Nanobody changes against an anti-sigma factor antagonist

The target was an anti-sigma factor antagonist, a kind of protein that helps regulate bacterial transcription. Its site combined the edge of an N-terminal strand with a neighbouring helix, with hydrophobic side chains between them and charged ones along the rim.

The target sequence: MTVTLGEHNGWSLLRVAGELDMVSAPGVRRAVHELVAEGRRSLVLDLSEVEFCDSTGIGMLVAARRLMRSCAGRMRLVLPARESHVNRVLAAMGVRRLFDIHPDPDTATLERPQDDLGERPVRRSA

The starting nanobody: QVQLVESGGGLVQPGGSLRLSCAASGFNSIFLARAWFRQAPGKEREGVSWLNTITGRTTYVDSVKDRFTISRHNANNTVYLQMNMLKPEDTAIYYCAASRNTTLTSGPSAYAYWGQGTQVTVSS

This is the structural model for those sequences.
Amino acid sequence: MTVTLGEHNGWSLLRVAGELDMVSAPGVRRAVHELVAEGRRSLVLDLSEVEFCDSTGIGMLVAARRLMRSCAGRMRLVLPARESHVNRVLAAMGVRRLFDIHPDPDTATLERPQDDLGERPVRRSA
Amino acid sequence: QVQLVESGGGLVQPGGSLRLSCAASGFNSIFLARAWFRQAPGKEREGVSWLNTITGRTTYVDSVKDRFTISRHNANNTVYLQMNMLKPEDTAIYYCAASRNTTLTSGPSAYAYWGQGTQVTVSS
């Protein structure tokens, strides 16, 4: 199990290889929280080399999405275009449609993030 | 720009203890692996201890196993090396290192971020 952190075209890129499960998922989630605390608002999670993912791993992906949305950020997933274990687990849990899925990190980072991505209208400000 | 700053080195008698600290600060200070290396006079820099920040797994070179303990304080992003039962052969400059890849038990070339080092001298 390995994780790498990089940056491409304004996106933070976390790549996970191997297992995304109860052992690794908490640390990946903590890394996302730390990126948000540093002010990062554009995140790509590259799961193309994940060989195993359980419900704990999927729960982390959902939690990371909620965190990114709560700070008006954007989150994208990289998964292979072909069928994969992660694709099957996401589909079986009924959550695949929640994610903005791309076939590779170059495609996922092609568009530069906007400063004000996904921010909701402010009720009391101009 | 990130900085790694070691502290806690010094002169100690055999059998003594020291605690080294490595603070990571500045922009882009998120690392997925933290490590301690050491370099004795006339020798190559060698790995001492490694921490995977994702899994919490720690690894040690055999010569320090059960004497040294690596840990990380997440709130201030500081890594420690508790060194007990120190021996004259532990005398070296100790360096902290960090990586944006989770790499366990890797040589110095796997690490892009380094502190300036702190001297540890074990002598009677």

Numbering runs sequentially along each chain and follows no antibody scheme. Every structure and binding effect here was computed, not measured.

In the starting model, the nanobody's CDR3 paired with the target strand at Val3 and Leu5, while CDR1 and CDR2 reached across to the helix. Each mutant was built on the current lead, initially this starting design, and compared with it.

1. Asn28Asp and Asn101Thr changed a CDR1 residue hydrogen-bonded to target Arg40 and a CDR3 residue resting on target Thr4. The mutant came out far behind in the prediction. It had no reliable pose. The new carboxylate may have been repelled by target Glu38, but neither change was tested alone.

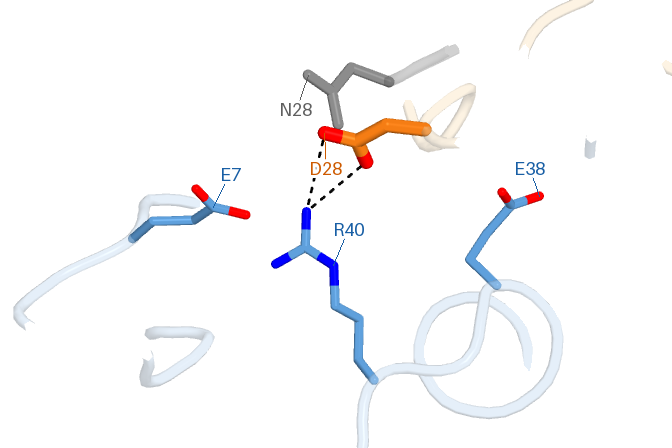
Asn28Asp is shown with the old side chain gray, the new one orange, and target Glu7, Glu38 and Arg40 blue. Here and below, any dashes link polar atoms that lie close in one sampled model; the description keeps to bonds found in a majority of the models.

2. Ile30Val, Leu32Phe and Arg100Tyr came together. Ile30 had touched target Leu5, Glu34, Leu35 and Glu38, Leu32 had covered target Val3 through Leu5, and Arg100 had paired backbones with target Leu5. Predicted binding was much weaker. No dependable complex emerged to show which change was responsible.

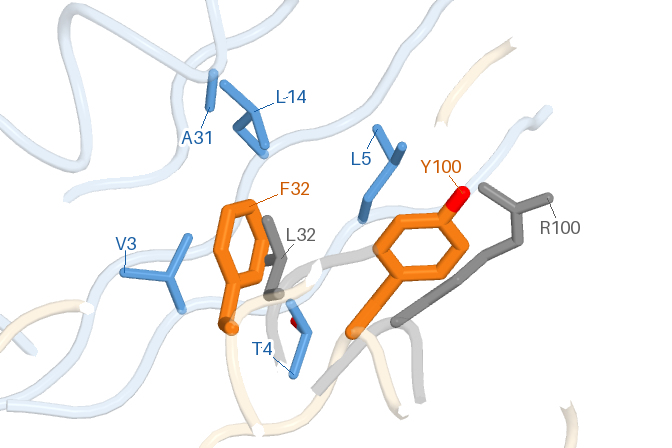
Leu32Phe and Arg100Tyr appear beside target Val3, Leu5, Leu14 and Ala31.

3. Asn28Gly, Ile30Gly and Thr102Ser altered residues that met target Arg40, the helix and target Val3, respectively. This mutant underperformed badly in silico. Its placement was uncertain, perhaps because glycine at position 30 left nothing to cover target Leu35.

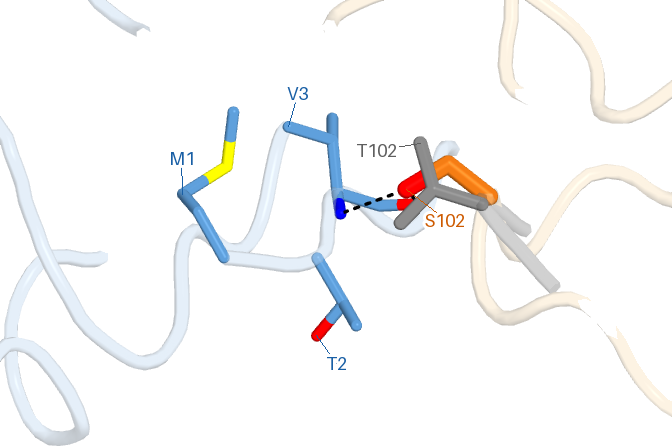
Thr102Ser is shown with target Met1, Thr2 and Val3.

4. Leu32Ile moved a branch in the side chain lying over target Val3, Thr4 and Leu5. The change was predicted to destabilize the complex severely. No clear pose remained, suggesting that shape mattered here as well as hydrophobicity.

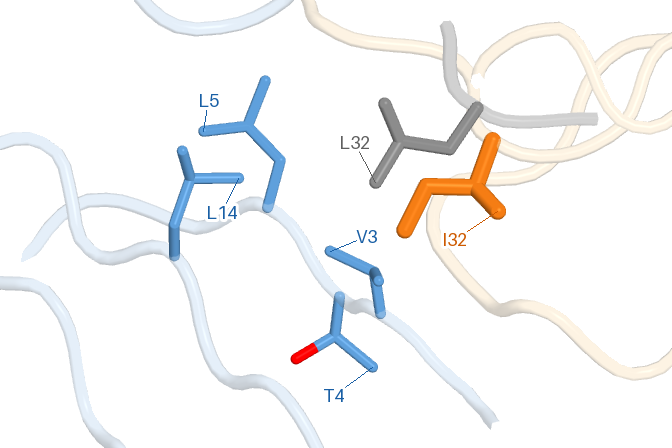
Leu32Ile is laid onto the lead's pose near target Val3, Thr4, Leu5 and Leu14.

5. Ser29Ala, Ile30Pro and Asn101Tyr replaced a serine with a backbone hydrogen bond to target Glu38, the isoleucine against the helix, and the asparagine on target Thr4. The prediction put this mutant far behind. It could not be placed reliably, and proline may have distorted CDR1.

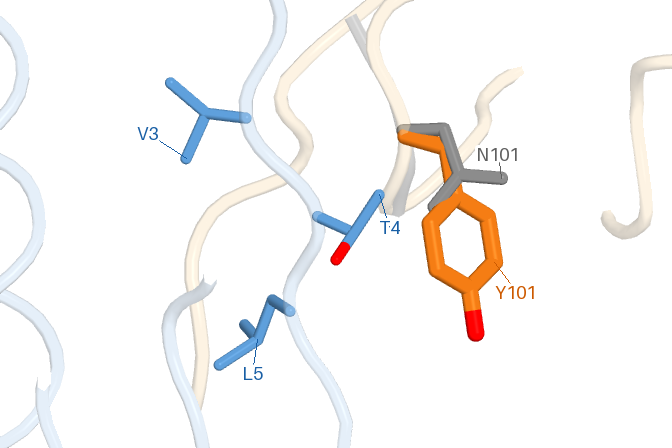
Asn101Tyr is overlaid on the lead's pose beside target Val3, Thr4 and Leu5.

6. Ile30Tyr and Asn101Tyr revisited those helix and strand contacts, joined by Ile54Thr in CDR2, where isoleucine had touched target Met1, Val3, Ser24, Gly27 and Val28. Predicted binding was far weaker, and the pose was unresolved. Crowding at position 30 or lost hydrophobic surface at 54 could have contributed.

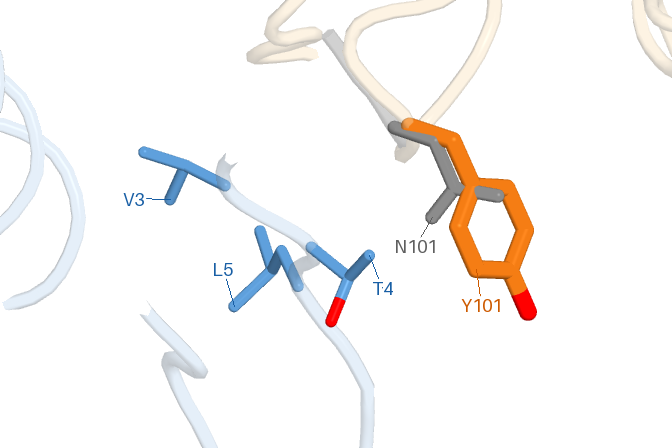
Target Val3, Thr4 and Leu5 are drawn with Asn101Tyr, placed on the lead's pose.

7. Ile30Leu, Leu32Thr and Arg100His changed residues that all leaned on target Leu5. In silico, the mutant underperformed by a wide margin. There were no trustworthy contacts to inspect, although a small, polar threonine plausibly covered the strand poorly.

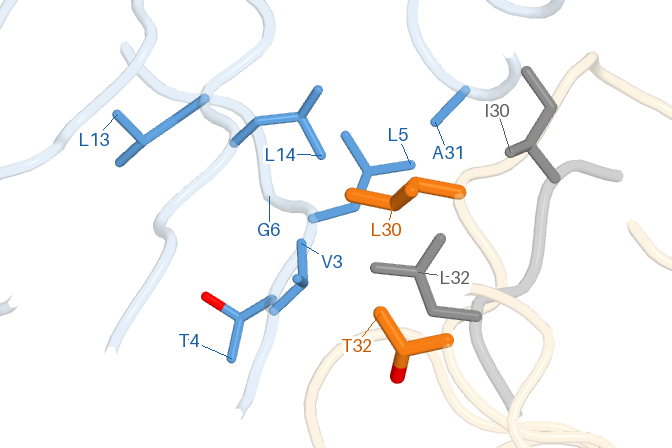
Ile30Leu and Leu32Thr are superimposed on the lead's pose near target Val3, Leu5, Leu14 and Ala31.

8. Leu32Tyr put a phenol ring where leucine had met target Val3 through Leu5. It came out far behind in the prediction, without a settled pose. The hydroxyl may have lacked a partner in these hydrophobic surroundings.

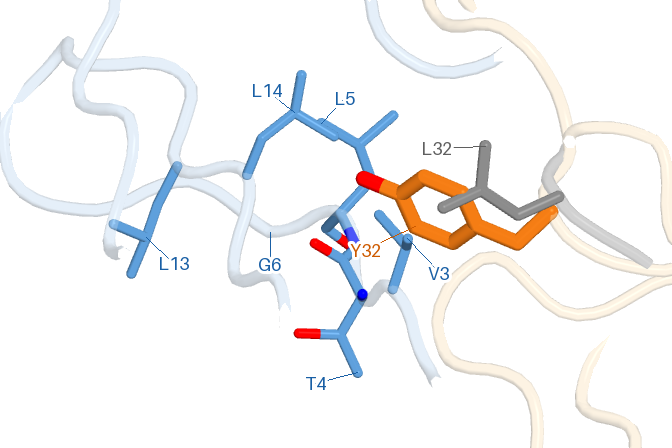
Leu32Tyr is laid onto the lead's pose beside target Val3, Leu5 and Leu14.

9. Ile30Val trimmed one carbon from the side chain against target Leu5, Glu34, Leu35 and Glu38. The mutant outperformed the starting design in silico and became the current lead. Valine touched the same residues, so the contacts did not explain the gain. It may simply have fitted the helix more comfortably.

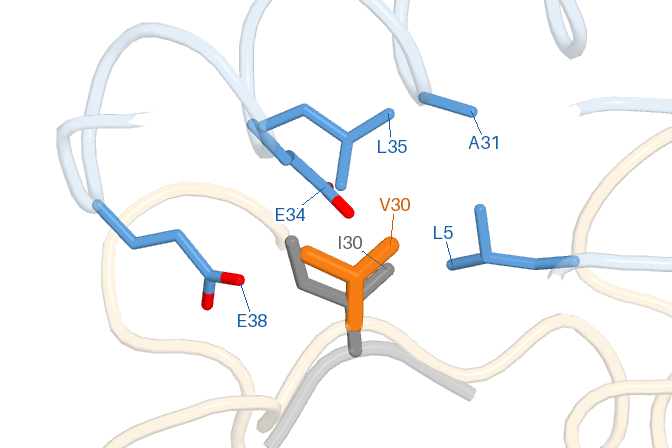
Ile30Val is shown among target Leu5, Ala31, Glu34, Leu35 and Glu38.

10. Arg100Tyr, now on the Val30 background, changed the residue that lay against target Leu5 and bonded to its backbone. Predicted binding was much weaker. No convincing pose was found, and the rigid ring was perhaps hard to accommodate alongside this version of CDR1.

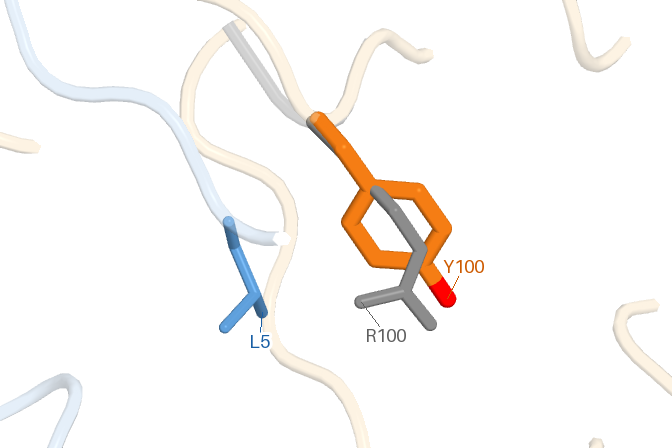
Arg100Tyr is overlaid on the lead's pose next to target Leu5.

11. Asn28Gly, Leu32Phe and Arg100Tyr were combined. In the current lead, Asn28 only grazed target Glu38 and Arg40, Leu32 touched target Val3 and Thr4, and Arg100 paired with target Leu5. The mutant came out ahead in the prediction, and all three changes were carried forward. Gly28 made a backbone hydrogen bond to target Glu38, Phe32 extended its reach to target Leu5, Leu14 and Ala31, and Tyr100 preserved the strand pairing. Meanwhile, Val30 lost target Leu5 and Ile54 lost target Ser24. This sequence differed from mutant 2 only by Gly28, so glycine made the difference in this setting, possibly by letting CDR1 bend to seat the rings.

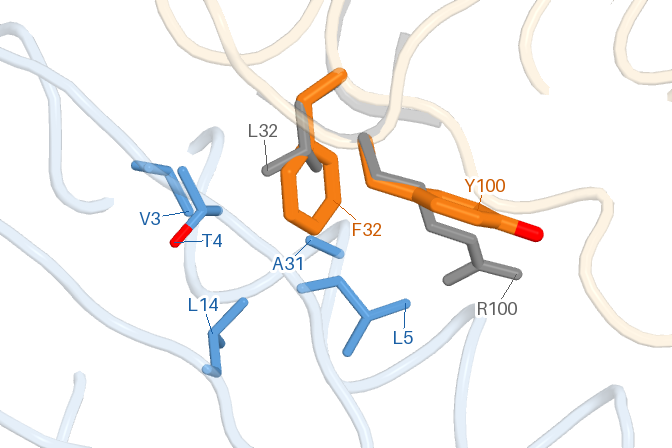
Leu32Phe and Arg100Tyr are shown with target Val3, Thr4, Leu5, Leu14 and Ala31.

12. Ile54Gln, Thr55Val and Thr102Leu spanned two loops. Ile54 had touched target Met1, Val3, Gly27 and Val28, Thr55 had brushed target Val23, and Thr102 had hydrogen-bonded to the backbone of target Val3. Together they were predicted to destabilize the complex greatly, leaving no credible pose. Glutamine brought polarity to a nonpolar patch and leucine removed a bonding hydroxyl, either of which might have been costly.

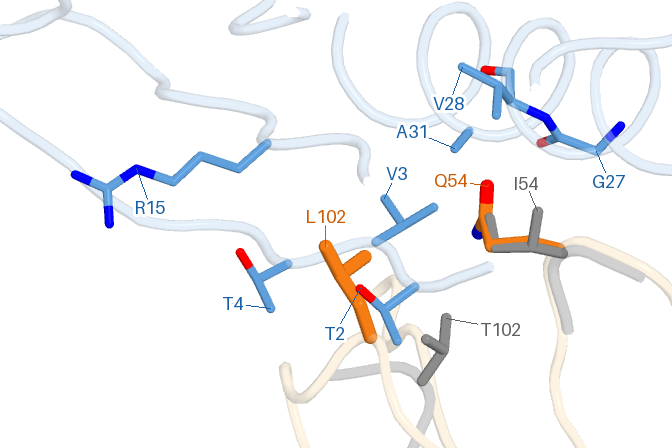
Ile54Gln and Thr102Leu are placed on the lead's pose near target Thr2, Val3, Gly27 and Val28.

13. Phe27Lys, Ile54Leu and Asn101Asp changed a ring lying on target Glu38 and Arg40, that same CDR2 isoleucine, and an asparagine skimming target Val3 and Thr4. The mutant underperformed heavily in silico. Lys27 scarcely reached target Glu38. Leu54 touched target Val3, Gly27 and Ala31 and made a backbone hydrogen bond to target Arg30, while Asp101 hydrogen-bonded to target Thr4. Lost packing at positions 27 and 54 may have outweighed the new bonds.

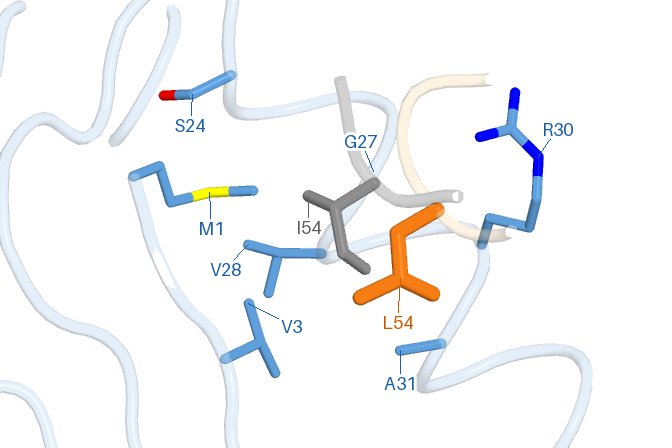
Ile54Leu appears among target Met1, Val3, Gly27, Val28, Arg30 and Ala31.

14. Phe32Trp enlarged the ring that sat against target Val3, Thr4, Leu5, Leu14 and Ala31. Predicted binding became far weaker, with no well-defined complex. The indole was probably too large for the space between strand and helix.

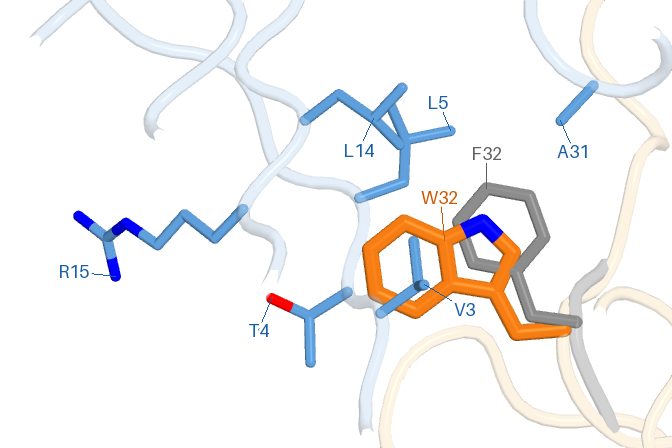
Phe32Trp is laid onto the lead's pose beside target Val3, Leu5, Leu14 and Ala31.

15. Thr102Ser and Thr103Glu changed one threonine bonded to target Val3 and another with no lasting target contact. The pair was predicted to stabilize the complex, and this mutant became the current lead. Ser102 kept the backbone and side-chain hydrogen bonds, and Glu103 settled against target Thr2, although Ile54 lost target Val28. The added contact may have helped, but neither change was isolated.

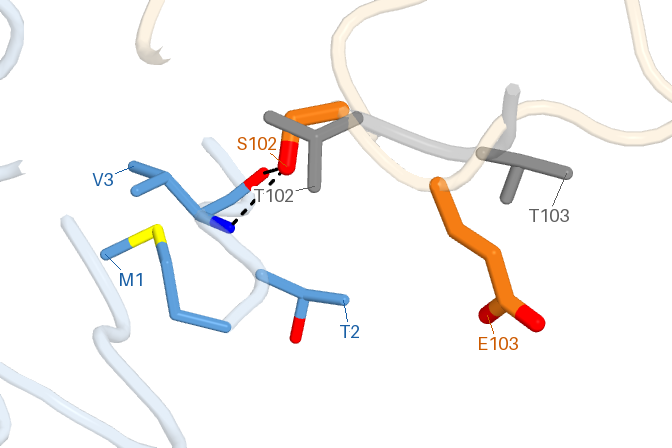
Thr102Ser and Thr103Glu are shown beside target Met1, Thr2 and Val3.

16. Ser29Gly and Tyr100Phe removed hydroxyls from residues with backbone hydrogen bonds to target Glu38 and Leu5, respectively. The mutant fell far behind in the prediction and lacked a reliable pose. The known contacts did not explain this, though a second consecutive glycine might have made CDR1 too flexible.

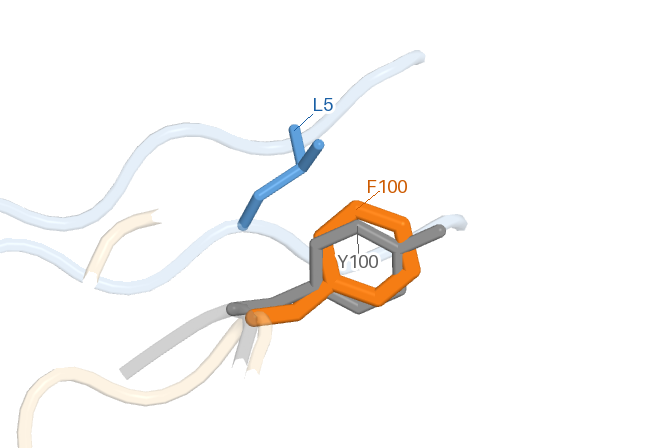
Tyr100Phe is superimposed on the lead's pose next to target Leu5.

17. Gly26Leu added a side chain where glycine had lightly touched target Glu38. Predicted binding was much weaker, and the nanobody's position was uncertain. The start of CDR1 may have needed a backbone turn that glycine adopts more easily.

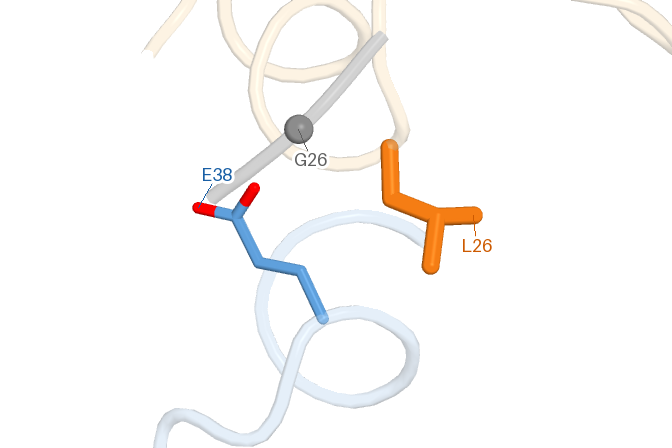
Gly26Leu is overlaid on the lead's pose near target Glu38.

The best design was mutant 15, which came out far ahead of the start in the prediction. It carried Asn28Gly, Ile30Val, Leu32Phe, Arg100Tyr, Thr102Ser and Thr103Glu.

Its sequence: QVQLVESGGGLVQPGGSLRLSCAASGFGSVFFARAWFRQAPGKEREGVSWLNTITGRTTYVDSVKDRFTISRHNANNTVYLQMNMLKPEDTAIYYCAASYNSELTSGPSAYAYWGQGTQVTVSS

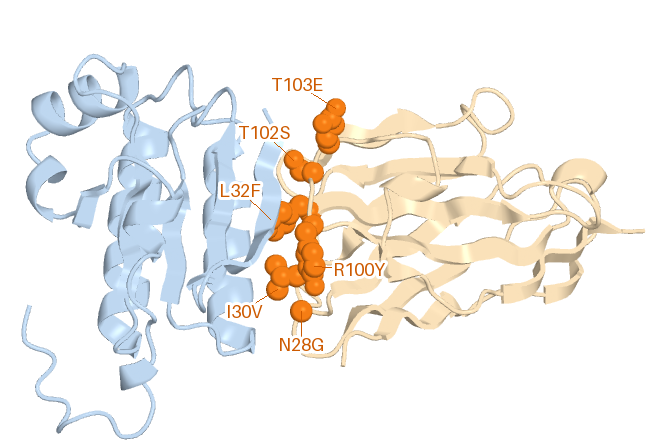
The final complex shows the target in pale blue and the nanobody in pale orange, with side chains that differ from the start as orange spheres.

So what did this target want? Along its strand, the predictions favored backbone pairing from binder positions 100 and 102 to target Leu5 and Val3, with a small hydroxyl side chain at 102 and, alongside Ser102, Glu103 against target Thr2. Between strand and helix, they favored closely fitted hydrophobic residues on the binder: Val30, Phe32 and Ile54. Phe32 and Tyr100 came out ahead only in the company of Gly28. At the charged rim, binder Phe27 covered target Glu38 and Arg40, backbone hydrogen bonds linked binder Gly28 and Ser29 to target Glu38 and binder Thr53 to target Arg30, and framework Arg72 formed a salt bridge with target Glu34.

The predictions argued most directly against isoleucine, tyrosine or tryptophan at binder position 32, leucine at 26, and Tyr100 without its accompanying CDR1 changes. Polar residues at 54, glycine, proline or tyrosine at 30, and loss of the ring at 27 also looked unfavorable, although those were seen only alongside other changes.